User: The target is the DNA-binding protein YwzG.

Target sequence: MKVTKDLVAASATPMVLGILADGESYGYAILRRINELSDGELDWTEGLLYPLLHRLERLGHVESSWQSVPGERRRKYYRITDSGLAELAEQRRQWDTVVSALKAIWVDPGDVRRSTTIPLGGLA

Starting nanobody, numbered sequentially along the chain: EVQLVESGGGLVQPGRSLTLSCAASGFISDFLLTGWYRQAPGKQRELVAAIIGRRIYYADSVKGRFTISRDNAKNSIYLQMNSLRPEDTALYYCAADYRNSFVAYWGQGTQVTVSS

The predicted pose of the binder on its target:
């Protein structure tokens, strides 16, 4: 089951910046990495990725350069900037807040009594 | 559960140096982000320096004066603070998270006071 468009959009910036924090990369490699990380459940396309990379570059969070790779044609490589690293750190703190709140609300279906839908004593 | 414990804070005169240490209870090689935040009274907490993946970030206010480092063998993260100024006065927190988790771990903080 594919992740919804809204969740993909909400996680897109920290996903790309997180990948680039490990090293510079190019568009197709970024797409492959996202697909690998999600076992295909995050089905990103070039139509999602490249507008995001352009926006991140305009904001100063990434920068790009053309590089020659032996045995391959020239590729546009992207790297995270100092501004992008600060943004990634902020995104991770915000996601920690969201995930922590969701975990506090969600009931583990196999573990806690709070997972029952109604109390046995109801309003009867 | 990861515990982070800061040390090395204190009162120093302007222009002097301090080294902050952060000892971790887990292997720090597994962290995606390890770094130092600071918060002065009445101000927002700010990221001072961090190791994120293979990259290092410094806030503009500390570039050239502060150096972050990591010693995986000692499970420790350091902040070398040179040429300290009164505006560096703050409570300094060590923070970290793992590559496979968004959960951030925070130390209790160590006070740095730069005053004549």
């Amino acid at each position: 089951m594919k992740v919804t468009k809204d969740l993909v959009a909400a996680s897109a910036t920290p996903m790309v910046l997180g990948i680039l924090a490990d090293g510079e990369s190019y568009g197709y490699a970024i797409l492959r990495r996202i697909n690998e990380l999600s076992d295909g459940e995050l089905d990103w396309t070039e139509g999602l990725l490249y507008p995001l990379l352009h926006r991140l570059e305009r904001l100063g969070h990434v920068e790009s350069s053309w590089q020659s790779v032996p045995g391959e044609r020239r590729r546009k490589y992207y790297r995270i900037t100092d501004s992008g690293l600060a943004e990634l750190a902020e995104q991770r703190r915000q996601w920690d807040t969201v995930v922590s709140a969701l975990k506090a609300i969600w009931v583990d279906p196999g573990d806690v009594r709070r997972s029952t839908t109604i109390p046995l004593g109801g309003l009867a | 559960e990861v515990q982070l414990v800061e040390s090395g804070g204190g009162l120093v005169q302007p222009g002097r140096s301090l080294t902050l240490s952060c000892a971790a209870s887990g292997f720090i090689s597994d962290f995606l982000l390890t770094g130092w935040y600071r918060q002065a009274p009445g101000k927002q907490r700010e990221l001072v320096a961090a190791i994120i993946g293979r990259r290092i970030y410094y806030a503009d206010s500390v570039k050239g004066r502060f150096t972050i480092s990591r010693d995986n063998a000692k499970n420790s993260i350091y902040l070398q603070m040179n040429s300290l100024r009164p505006e560096d006065t703050a409570l300094y927190y060590c923070a970290a998270d793992y590559r496979n988790s968004f959960v951030a771990y925070w130390g209790q903080g160590t006070q740095v006071t730069v005053s004549s």

Advisor: All structures and binding effects described here are computed predictions, not laboratory measurements.

User: The binder's I52, in CDR2, rests against the target's L85 and L88. What does I52V do?

Advisor: This variant is predicted to bind more weakly, so I52 stays. It cannot be placed reliably on the target, but valine is one carbon smaller and may leave a gap beside the two leucines.

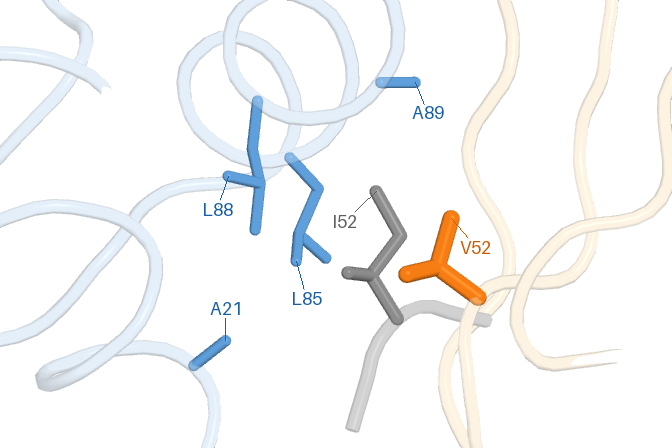
The I52V swap, with the old side chain in gray, the new one in orange and target residues A21, L85, L88 and A89 in blue. Each close-up shows one of several predicted models, with close polar atoms joined by dashes; the text goes by what most predictions agree on, which may be fewer bonds.

User: And I52M, facing the same leucines?

Advisor: That brings a large predicted loss, again with no dependable pose. Methionine is also hydrophobic, but longer and unbranched, so the two swaps suggest that isoleucine's shape matters here.

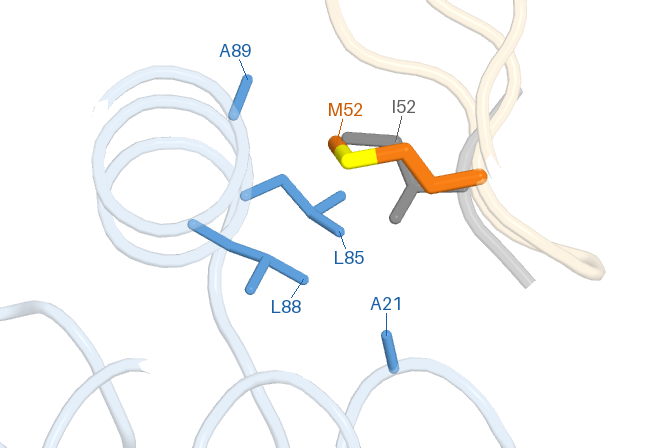
I52M beside target residues A21, L85, L88 and A89.

User: In CDR3, the binder's V103 only grazes the target's D96 and K103. How does V103I fare?

Advisor: The modelled interaction is essentially unchanged, and valine is kept. Isoleucine just brushes target D96, so its extra carbon probably finds little to pack against.

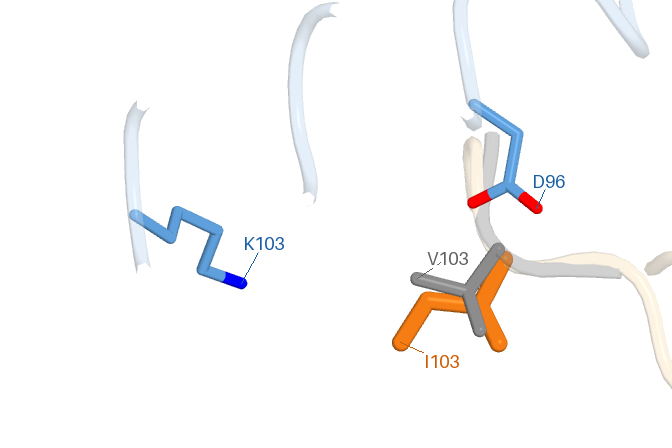
V103I with the target's D96 and K103.

User: What about V103Y at that lightly touching position?

Advisor: It is expected to hurt badly. No trustworthy pose emerges to explain why, though a bulky ring may not fit there, or may disturb the CDR3 loop.

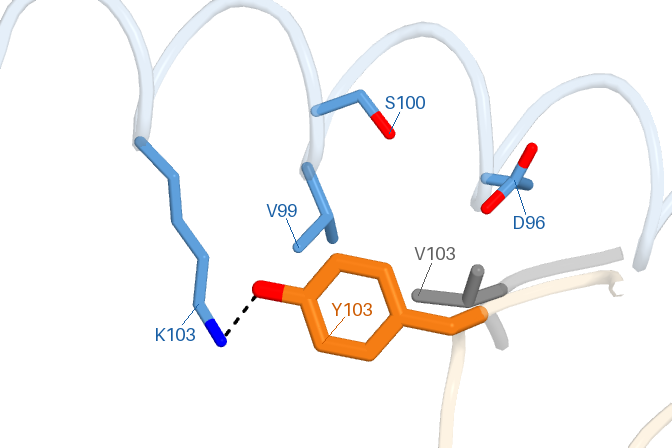
V103Y near target residues D96, V99, S100 and K103.

User: The binder's D97, also in CDR3, forms a salt bridge with target R92. What happens with D97E?

Advisor: The calculation strongly disfavors it and leaves the binder's placement uncertain. Glutamate keeps the negative charge, so the likely problem is its extra length, which could misalign the salt bridge.

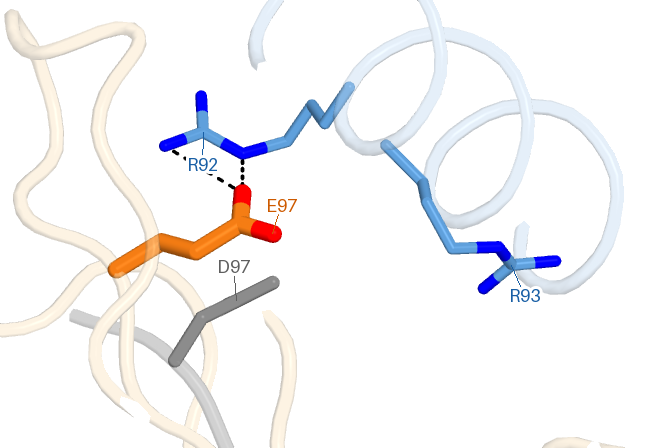
D97E with the target's R92 and R93.

User: In CDR2, the binder's R55 lies against target I80 and L85, hydrogen bonds to the I80 backbone and sits close to target R79. What does R55Y do?

Advisor: It is predicted to bind much more tightly and becomes the best design so far. The binder shifts, with Y55 nestling against target A21, G23, I80 and L85, while binder R54 gains contact with G23. Tyrosine probably relieves repulsion between the two positive arginines and supplies a broad ring for a largely nonpolar patch.

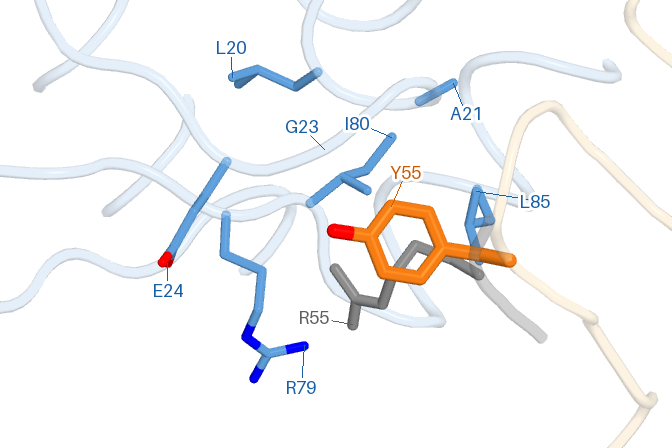
R55Y among target residues A21, G23, R79, I80 and L85.

User: With R55Y carried forward, what about A104S in CDR3? The binder's A104 hydrogen bonds through its backbone to target D96.

Advisor: Predicted binding stays about level, and alanine remains. Serine makes the same bond, which makes sense for a contact that does not use the side chain.

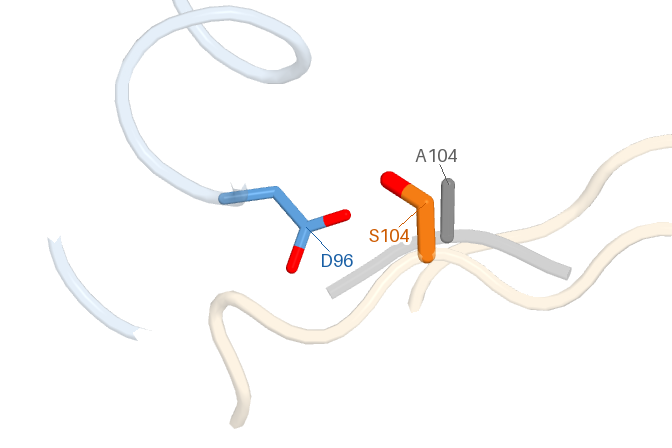
A104S beside the target's D96.

User: How does V103A compare, given the binder valine's faint contact with target D96 and K103?

Advisor: The calculation shows no real preference, so the swap is not adopted. Alanine skims target D96, and the binder's framework W106 picks up contact with target R93. Position 103 seems to contribute little, accepting small and medium aliphatic side chains although tyrosine is disfavored.

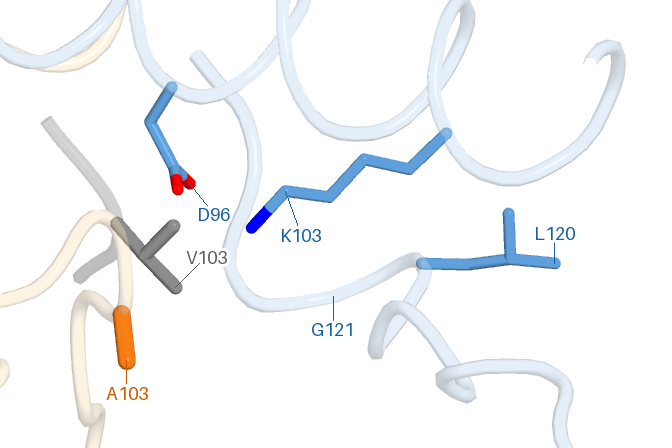
V103A with target residues D96, K103, L120 and G121.

User: What if D97T replaces the binder aspartate that pairs with target R92?

Advisor: The modelled interaction gets much weaker. Threonine hydrogen bonds to R92 but cannot form a salt bridge. Binder F102 gains contact with target P14, and binder A104 with target D96, yet these apparently cannot make up for the missing charge.

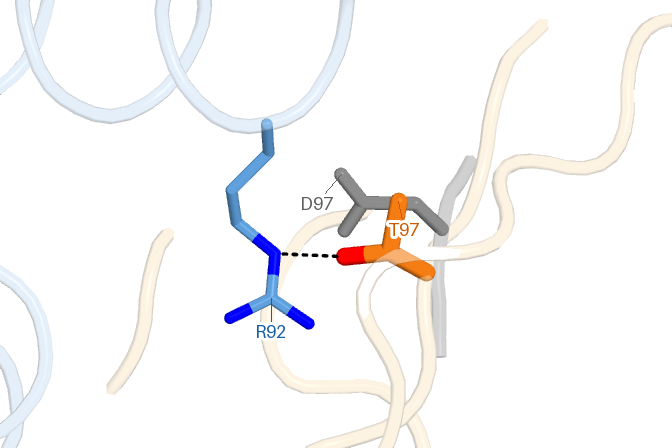
D97T next to the target's R92.

User: The binder's Y55 covers target A21, G23, I80 and L85. What comes of Y55H?

Advisor: A large predicted loss follows, so tyrosine stays. Histidine still meets target A21, I80 and L85 and hydrogen bonds to the A21 backbone, but no longer covers G23. Binder R54 also loses its backbone bond to A21 and its contacts with target D22 and G23. The larger tyrosine ring may help seat this whole stretch of CDR2.

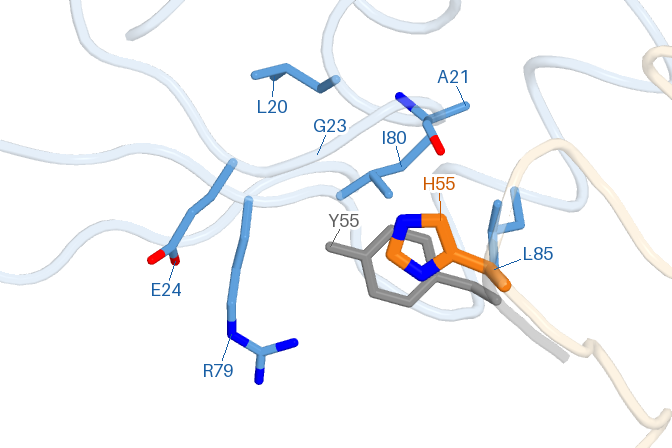
Y55H among target residues A21, G23, I80 and L85.

User: In CDR1, the binder's L32 leans on target R92. How does L32N do?

Advisor: It is predicted to bind far more weakly. Asparagine still touches R92, but the backbone of binder S101 loses its hydrogen bond to that arginine. A small polar amide is probably a poorer partner than leucine for the arginine's hydrocarbon stem.

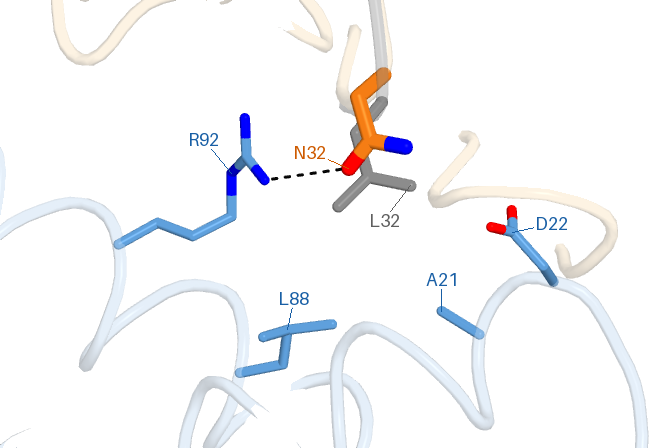
L32N with target residues A21, D22, L88 and R92.

User: The binder's R99, in CDR3, makes a salt bridge with target D22. What is the effect of R99E?

Advisor: Reversing the charge is expected to hurt a great deal. Glutamate holds no consistent contact with the target, presumably because attraction to D22 turns into repulsion.

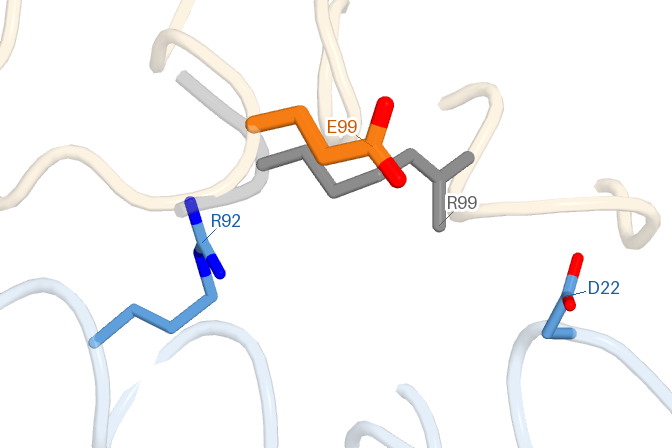
R99E with the target's D22 and R92.

User: And R99Q, putting a neutral amide in place of that salt-bridging arginine?

Advisor: This too is disfavored against the best design so far, though less severely. Glutamine makes only glancing contact with target R92. It likely avoids the repulsion without restoring the attraction to D22.

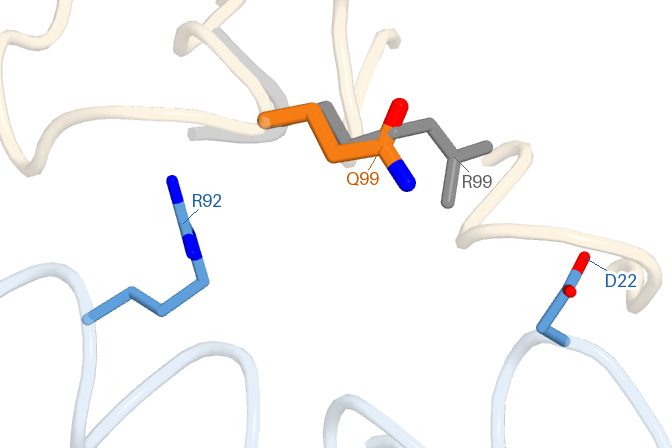
R99Q shown with target residues D22 and R92.

User: What does R99H do opposite the same target aspartate?

Advisor: The modelled interaction gets weaker, and arginine is retained. Histidine scarcely reaches target D22 and R92. It is shorter and mostly uncharged, so all three replacements point to a need for a long, positive side chain.

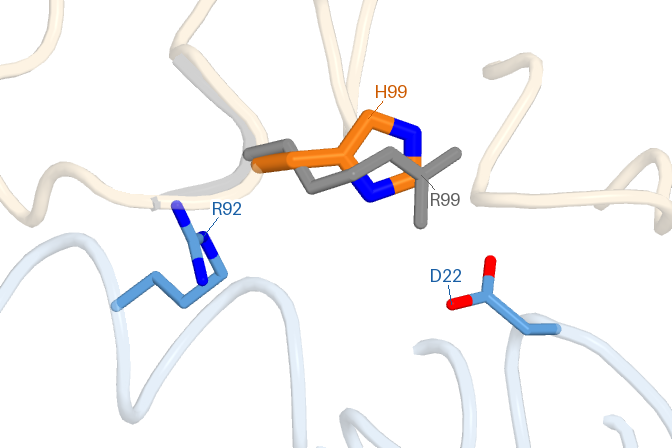
R99H near the target's D22 and R92.

User: In the best design so far, the binder's F102 in CDR3 lightly touches target R92, W95 and D96. What about F102L?

Advisor: There is no appreciable predicted gain or loss, so phenylalanine stays. Leucine settles against target W95, D96 and V99, but the closer contact brings no evident advantage. Either hydrophobic side chain seems adequate on this part of the helix.

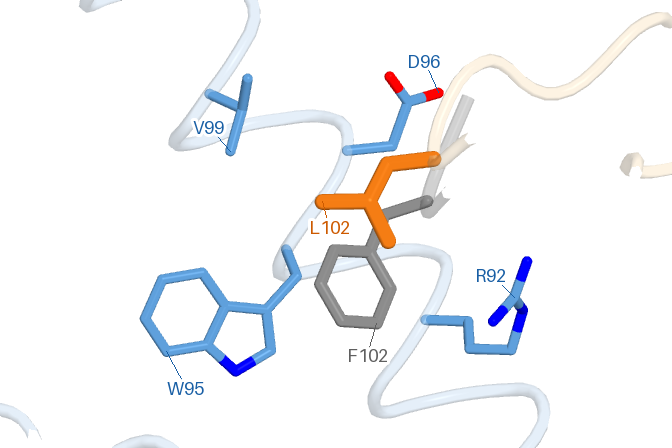
F102L with target residues R92, W95, D96 and V99.

User: Back at the binder's L32, which rests on target R92, how does L32F fare?

Advisor: It is predicted to bind more tightly, making R55Y/L32F the best design so far. The pose adjusts, and F32 reaches target A21 and L88 as well as R92, probably filling nonpolar space between two helices. The backbone bond from binder S101 to R92 disappears here too, so its loss alone is unlikely to explain the L32N result.

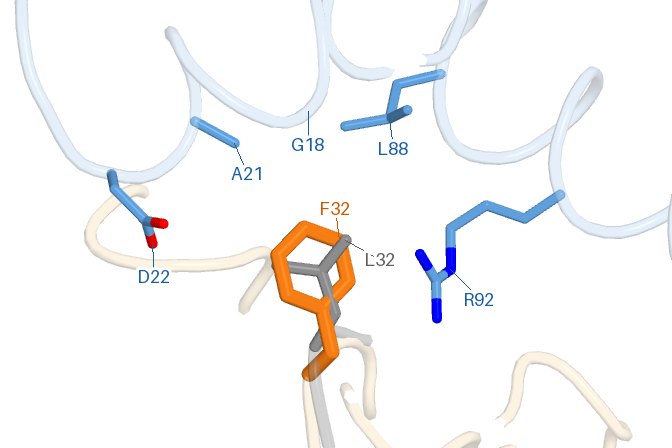
L32F among target residues G18, A21, D22, L88 and R92.

User: Next door in CDR1, the binder's L33 sits against target A89. What does adding L33Y do?

Advisor: The calculation strongly disfavors it, and leucine is kept. Tyrosine still contacts A89, but binder Y98 loses its backbone hydrogen bond to target R92. The bigger ring may crowd this spot and nudge CDR3 out of position.

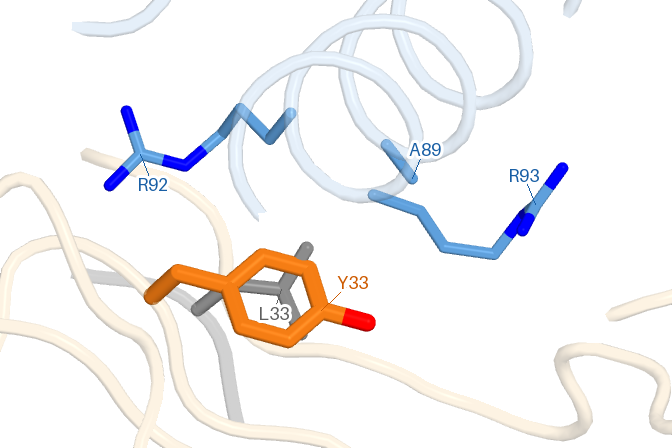
L33Y beside target residues A89, R92 and R93.

User: The binder's D97 now forms salt bridges with both R92 and R93 of the target. What happens with D97W?

Advisor: Binding is expected to be much weaker, so aspartate stays. The variant has no reliable pose, but a large neutral ring would give up both salt bridges and probably crowd the site.

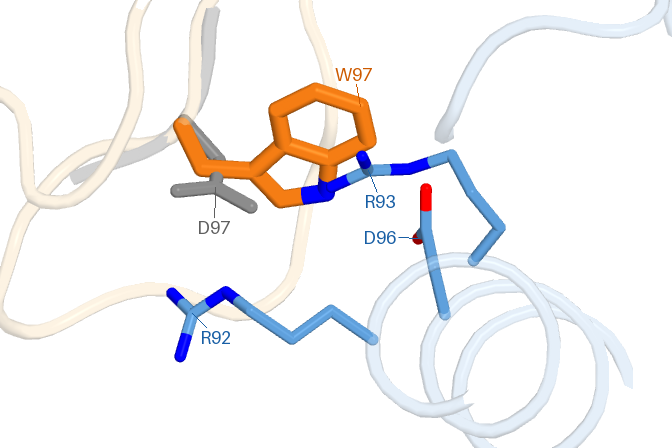
D97W laid onto the earlier design's pose, with target residues R92, R93 and D96.

User: Which design comes out best overall?

Advisor: The L32F/R55Y variant, which is predicted to bind much more tightly than the starting nanobody. Confidence in its modelled interface is moderate.

Final sequence: EVQLVESGGGLVQPGRSLTLSCAASGFISDFFLTGWYRQAPGKQRELVAAIIGRYIYYADSVKGRFTISRDNAKNSIYLQMNSLRPEDTALYYCAADYRNSFVAYWGQGTQVTVSS

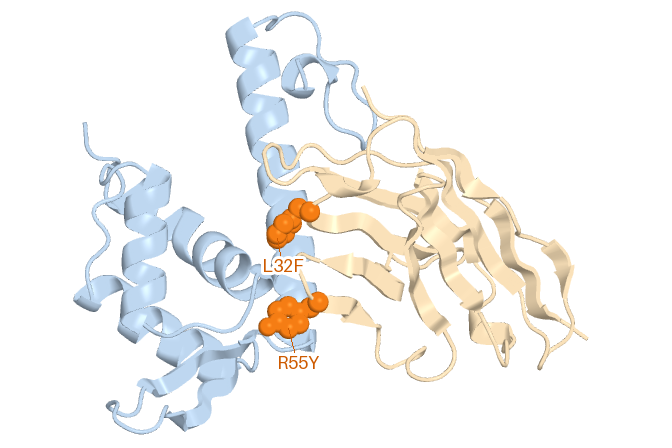
The whole final complex, with the target in pale blue, the binder in pale orange and the L32F/R55Y side chains as orange spheres.

User: What does this target want from a binder?

Advisor: The predictions favor well-fitted nonpolar packing flanked by matched charges. Two binder positions do best with aromatic rings: tyrosine at 55, over target A21, G23, I80 and L85, and phenylalanine at 32, against target A21, L88 and R92. Isoleucine is preferred at binder 52, by target L85, and leucine at binder 33, by target A89.

For charge, the calculation favors a short acidic side chain at binder 97, pairing with target R92 and R93, and arginine at binder 99, pairing with target D22. The binder's K63 also pairs with target D82, Y57 lies along the same helix, and R54 and Y98 make backbone hydrogen bonds, though no swap tests those four. There is more freedom at binder 102 (phenylalanine or leucine), 103 (valine, isoleucine or alanine) and 104 (alanine or serine).

In the binder, the predictions argue against arginine or histidine at 55, a small polar residue at 32, tyrosine's bulk at 33 or 103, and removing the charge at 97 or 99. Even conservative swaps such as I52V and D97E are disfavored, which suggests that side-chain length and shape matter here alongside chemistry.